Fitting a nanobody to a helical site on an Enterobacteriaceae cytoplasmic protein

A surface that mixes hydrophobic side chains with amides, acids and bases poses a chemical problem: a binder has to cover the greasy parts while compensating polar groups for the water they lose. The target here, a cytoplasmic protein from Enterobacteriaceae, presents such a surface, built mostly from helices. The binder is a nanobody, a single antibody domain whose recognition loops are CDR1, CDR2 and CDR3.

Target sequence: MIMNFLKAYNDFKESLNGTDSYVVLERNMTLLINEDQRNAAIYFTIRRFAHTYVLLYADQAVTTEFADDVKYEMQQYLNITLQVVNNEYSPERSWVALNKIIIDYEHSKKIF

Starting nanobody: EVQLVESGGGLVQPGGSLRLSCAASEFRLDYYLMHWVRQAPGKGLEWIGRIFVDGDTEYAPSLKSLVTISRDNSKNTLYLQMNSLRAEDTATYYCVRSDYSSTGGPTFHWGQGTTVTVSS

All structures and binding effects here are computed, so read them as predictions, not measurements. Numbering runs sequentially along each chain and follows no antibody scheme. Each variant makes one replacement in the parent, meaning the best nanobody so far. The starting design has no reliably modelled position on the target.

1. For the tyrosine 32 to aspartate variant, the predicted strength of binding shrinks. This CDR1 replacement trades a broad aromatic ring for a short acid that is costly to bury. Neither version is placed with confidence, so contacts cannot explain the decline. The parent keeps Tyr32.

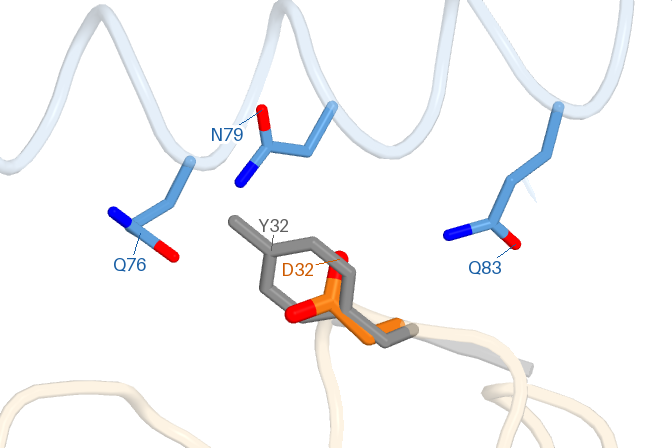
Tyrosine 32 to aspartate, with the old side chain in gray, the new one in orange, and target Gln76, Asn79 and Gln83 in blue. The close-ups each come from a single predicted structure, whose polar contacts are dashed; only those that persist from model to model count as bonds in the text.

2. Provided glycine 104 to serine is present, the binder's hold on the target is expected to loosen. Glycine allows backbone shapes that other residues resist, and CDR3 may need that freedom, although there is no dependable complex to check this against. Gly104 stays.

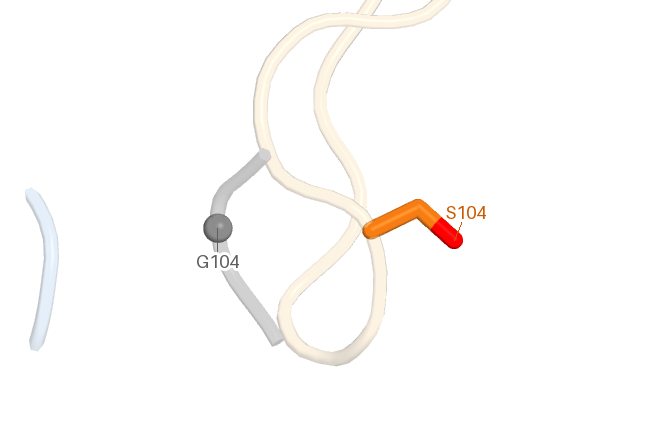
Glycine 104 to serine, with the old binder laid onto the new pose and no target residue near enough to draw.

3. Put simply, arginine 50 to lysine leaves this binder predicted to stick about as tightly as before. The replacement preserves a positive charge in CDR2, which may be why it is tolerated. The binding geometry remains uncertain, and the parent retains Arg50.

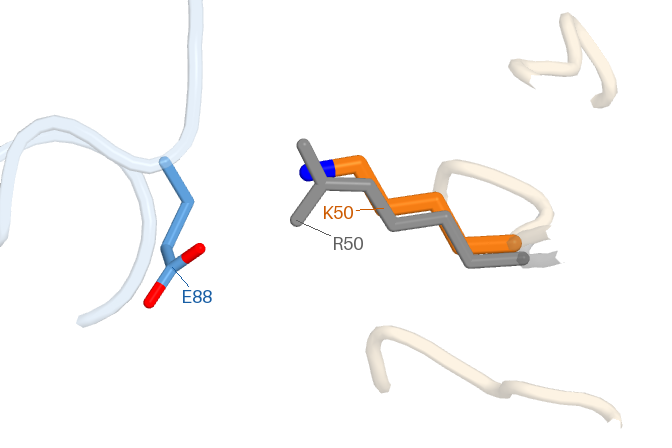
Arginine 50 to lysine, shown with target Glu88.

4. With tyrosine 100 to arginine in place, the modelled binder appears to underperform the parent. An aromatic ring in CDR3 gives way to a flexible, charged chain. Neither design settles convincingly on the target, so no particular contact can be blamed. Tyr100 remains.

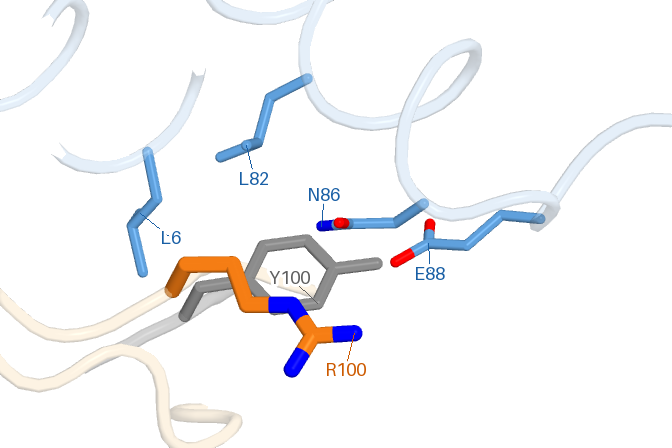
Tyrosine 100 to arginine, shown with target Leu6, Leu82, Asn86 and Glu88.

5. For the aspartate 54 to tyrosine variant, computed binding weakens. CDR2 loses a negative charge and gains bulk at the same time. Either could matter, and without a trustworthy complex the two cannot be separated. The parent keeps Asp54.

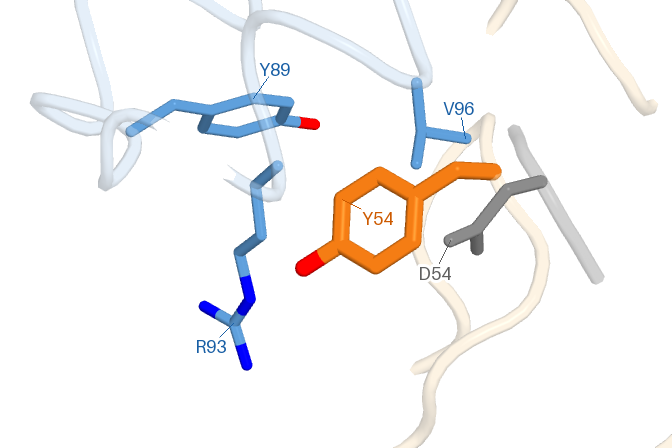
Aspartate 54 to tyrosine, shown with target Tyr89, Arg93 and Val96.

6. Once tyrosine 31 to glycine is present, the binder's predicted hold loosens. Removing the side chain takes away packing surface and makes CDR1 more flexible. Both are plausible costs, but placement is uncertain before and after. Tyr31 is retained.

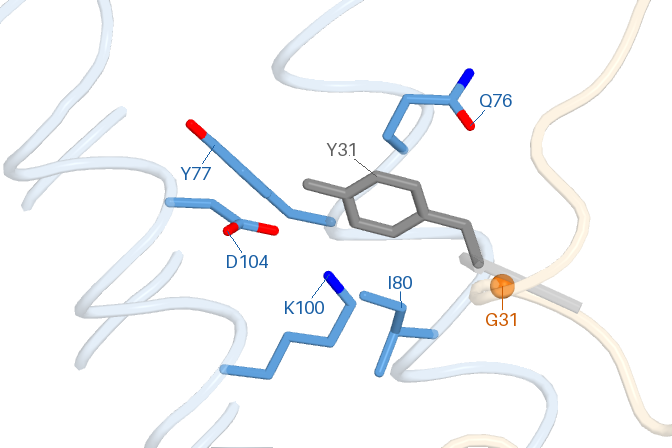
Tyrosine 31 to glycine, shown with target Gln76, Tyr77, Ile80, Lys100 and Asp104.

7. Put simply, leucine 33 to isoleucine is predicted to make this binder stick more tightly. The nanobody now takes a well-defined position, with Ile33 of CDR1 resting against target Gln83 and Glu88. Isoleucine is the same size as leucine but branches nearer the backbone, so shape probably accounts for the gain. This variant becomes the parent.

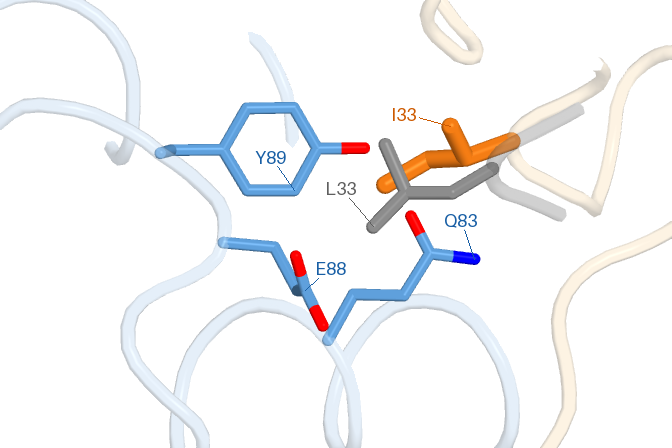
Leucine 33 to isoleucine, shown with target Gln83, Glu88 and Tyr89.

8. With aspartate 56 to lysine in place, the binder is predicted to outbind the parent. Asp56 in CDR2 lies against target Arg93 and forms a salt bridge with it. Lys56 keeps the packing but brings like charges together, and the binder's Tyr32 loses its hydrogen bond to target Asn79. These changes look unfavorable and do not explain the improvement. Lys56 is carried forward alongside Ile33.

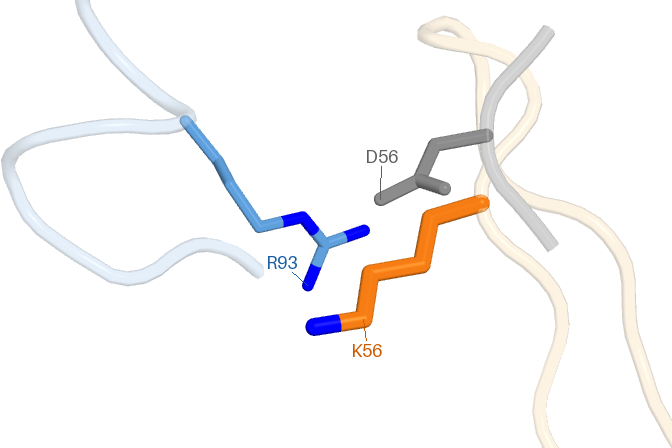
Aspartate 56 to lysine, shown with target Arg93.

9. For the tyrosine 31 to arginine variant, the predicted strength of binding shrinks sharply. In the parent, Tyr31 nestles among target Gln76, Tyr77, Ile80 and Lys100, hydrogen bonding to target Asp104 and, through its backbone, to target Gln83. With arginine, the complex is no longer well defined. A flexible cation probably cannot reproduce the ring's fit, especially beside a lysine. Tyr31 stays.

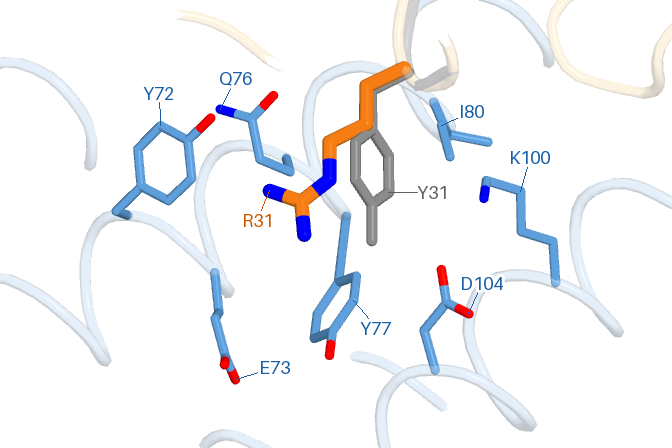
Tyrosine 31 to arginine, laid onto the earlier design's pose, with target residues including Gln76, Tyr77, Ile80, Lys100 and Asp104.

10. Provided tyrosine 100 to leucine is present, the binder's hold is expected to loosen greatly. The parent's Tyr100 leans on target Leu82 and Asn86 and hydrogen bonds to target Glu88, whereas the leucine variant cannot be placed reliably. Since arginine also fares poorly here, the position may need something of tyrosine's shape that neither chain supplies. The parent is unchanged.

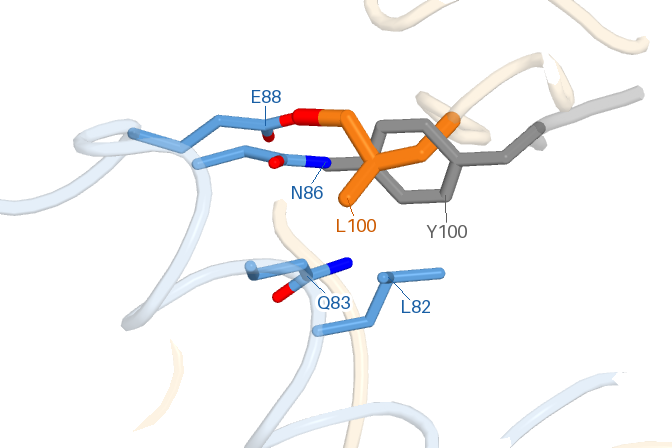
Tyrosine 100 to leucine, shown with target Leu82, Gln83, Asn86 and Glu88.

11. In short, aspartate 30 to glutamate leaves the modelled binder sticking much as before. Both CDR1 acids form a salt bridge with target Lys100 while lying near the like charge of target Asp104. Glutamate gives up aspartate's packing against that lysine at no evident cost, suggesting that charge matters more than length. Asp30 is kept.

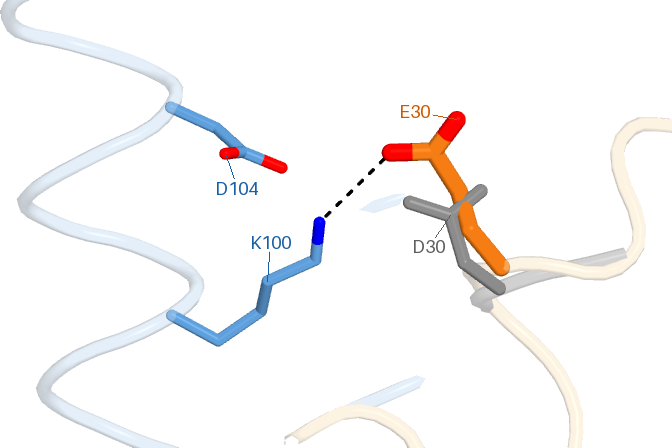
Aspartate 30 to glutamate, shown with target Lys100 and Asp104.

12. With threonine 103 to isoleucine in place, the binder falls far short of the parent in predicted binding. Thr103 in CDR3 only grazes target Leu6, yet the variant loses its dependable placement. So light a contact does not explain so large a loss, though the loop may need a small or polar residue here. Thr103 remains.

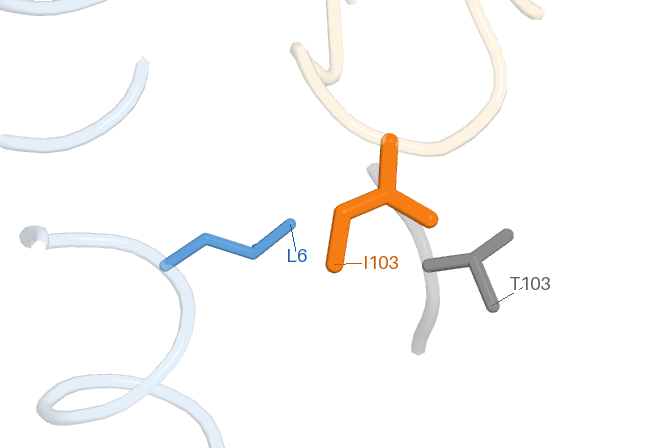
Threonine 103 to isoleucine, shown with target Leu6.

13. For the leucine 29 to phenylalanine variant, the predicted strength of binding grows greatly. Neither residue touches the target consistently, but the contacts of their CDR1 neighbors change. The binder's Arg28 gains packing against target Gln76 and a salt bridge with target Asp104, while its Tyr32 exchanges packing against target Asn79 for a hydrogen bond. The larger ring may support the loop from within, presenting those neighbors better. Phe29 joins the parent.

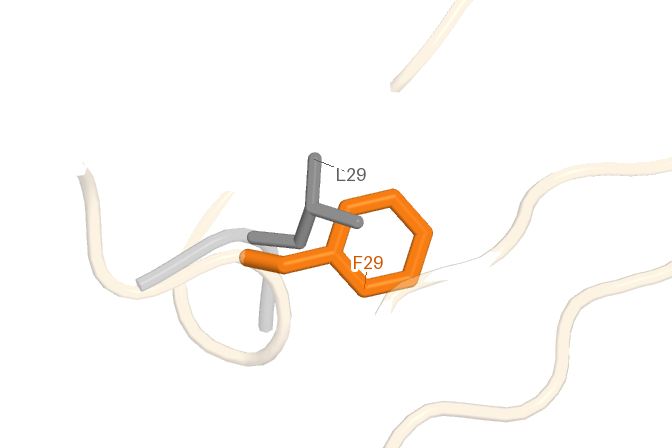
Leucine 29 to phenylalanine, with no target residue near enough to draw.

14. When tyrosine 31 to leucine is present, the binder's computed hold loosens severely. In this parent, Tyr31 keeps the contacts described earlier and also presses against target Asp104. Leucine leaves the binding geometry unresolved. Together with the glycine and arginine results, this suggests that the site favors a broad ring tipped with a hydroxyl, and that hydrophobicity alone is insufficient. Tyr31 is retained.

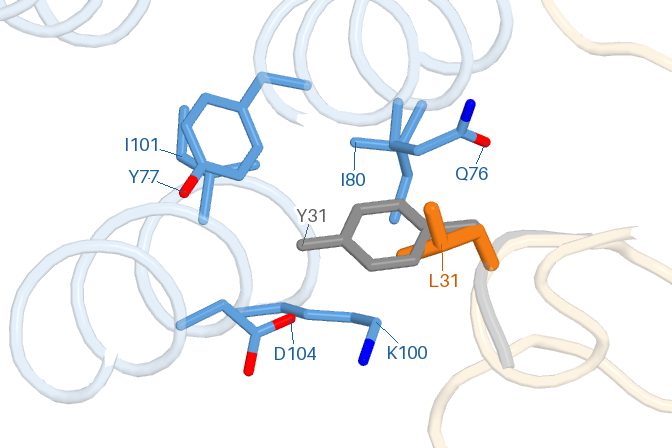
Tyrosine 31 to leucine, laid onto the earlier design's pose, with target Gln76, Tyr77, Ile80, Lys100, Ile101 and Asp104.

15. Put simply, aspartate 30 to alanine is predicted to make this binder stick less tightly. The salt bridge and packing with target Lys100 dwindle to a faint touch, and the binder's Arg28 loses its salt bridge with target Asp104. Because glutamate is tolerated and alanine is costly, the negative charge is probably the useful feature. The parent keeps Asp30.

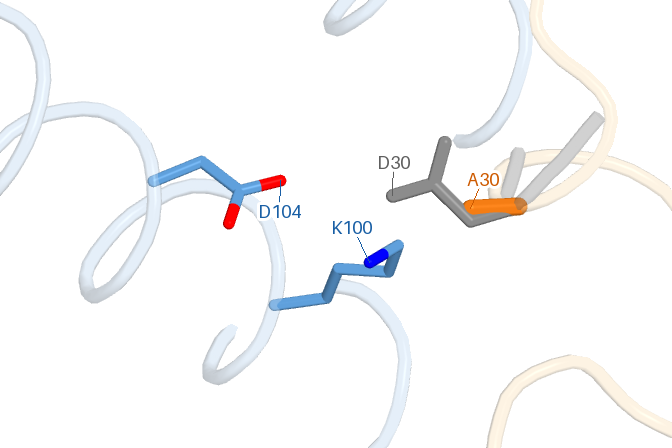
Aspartate 30 to alanine, shown with target Lys100 and Asp104.

16. With tyrosine 100 to phenylalanine in place, the modelled binder appears to match the parent. The ring still meets target Leu82, Asn86 and Glu88 and now reaches target Gln83, although the hydrogen bond to Glu88 is gone. The binder's Ile33 meanwhile trades contact with target Gln83 for target Tyr89. The hydroxyl seems dispensable while the ring remains. With no clear gain, Tyr100 stays.

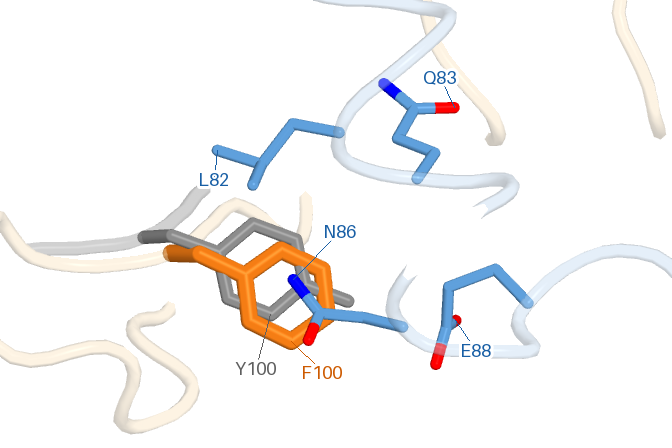
Tyrosine 100 to phenylalanine, shown with target Leu82, Gln83, Asn86 and Glu88.

17. For the threonine 103 to serine variant, the predicted strength of binding persists. Both residues merely brush target Leu6. Serine keeps the hydroxyl and adds no bulk, unlike isoleucine, which supports a preference for a small polar side chain without showing which property matters more. The parent retains Thr103.

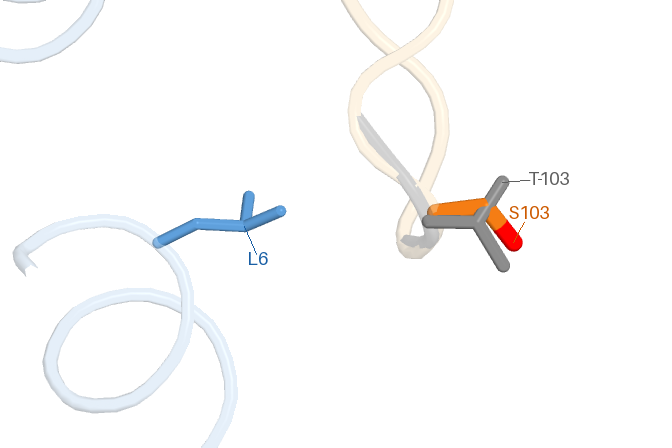
Threonine 103 to serine, shown with target Leu6.

18. Provided tyrosine 100 to serine is present, the binder's hold is expected to loosen drastically. Ser100 still contacts target Leu82 and Asn86, adds a backbone hydrogen bond to Asn86, and hydrogen bonds to target Glu88, but no longer packs against it. Elsewhere, the binder's Arg50 loses its salt bridge with Glu88, its Ser102 loses a backbone hydrogen bond to target Asn10, and its Arg28 approaches the like charge of target Lys100. The ring probably braces the wider interface in a way that local hydrogen bonds cannot. Tyr100 is kept.

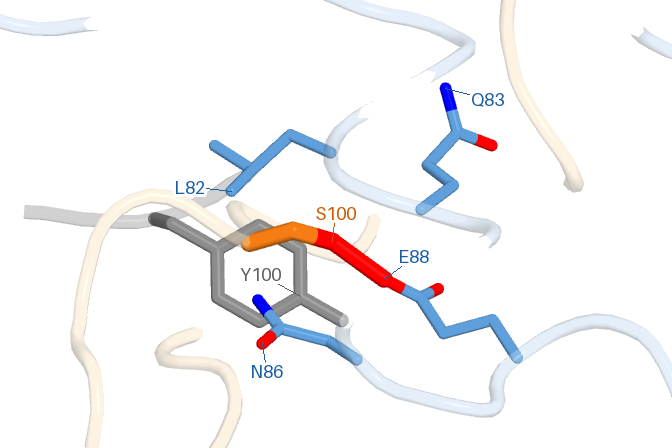
Tyrosine 100 to serine, shown with target Leu82, Gln83, Asn86 and Glu88.

19. In plain terms, isoleucine 33 to leucine makes the modelled binder stick less tightly. Leu33 stays against target Glu88 and reaches target Tyr89, but swaps packing against target Gln83 for a backbone hydrogen bond. The binder's Tyr32 gains packing against target Asn79, while its Arg28 loses the salt bridge with target Asp104. This reversal agrees with variant 7 and suggests that isoleucine's branching helps seat CDR1. Ile33 remains.

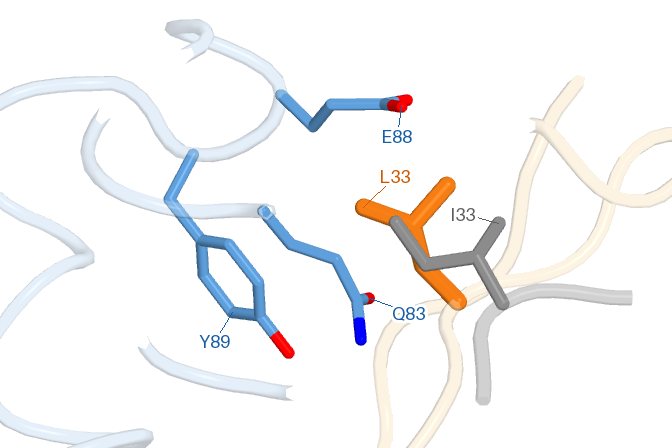
Isoleucine 33 to leucine, shown with target Gln83, Glu88 and Tyr89.

The best design overall is variant 13, which combines leucine 29 to phenylalanine, leucine 33 to isoleucine and aspartate 56 to lysine. It is predicted to bind far better than the start, and its interface is modelled with confidence.

Final nanobody: EVQLVESGGGLVQPGGSLRLSCAASEFRFDYYIMHWVRQAPGKGLEWIGRIFVDGKTEYAPSLKSLVTISRDNSKNTLYLQMNSLRAEDTATYYCVRSDYSSTGGPTFHWGQGTTVTVSS

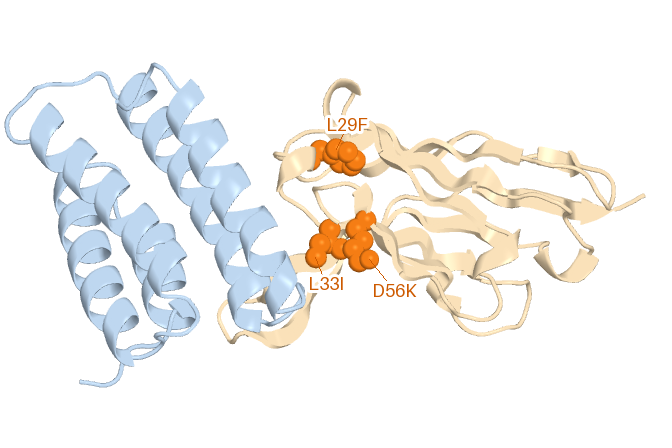
The whole final complex, with the target in pale blue, the binder in pale orange, and the side chains that differ from the start as orange spheres.

Against this target, the predictions favor a binder anchored by aromatic rings. Position 31 is best served by tyrosine, which lies among target Gln76, Tyr77, Ile80 and Lys100 and hydrogen bonds to target Asp104. Position 100 accepts tyrosine or phenylalanine against target Leu82, Asn86 and Glu88. Phenylalanine at 29 and isoleucine at 33 are both preferred to leucine, probably because they help arrange CDR1.

Around these anchors, the predictions favor an acid at binder position 30 facing target Lys100, arginine or lysine at 50 near target Glu88, and aspartate at 54, which pairs with target Arg93 in the final model. Lysine is preferred to aspartate at 56, although charge pairing would suggest the opposite. In CDR3, threonine or serine suits position 103, and glycine suits 104.

The replacements to avoid, on these predictions, are those that remove the ring at 31 or 100, strip the acid from 30, put tyrosine at 54, or put a larger hydrophobic residue at 103.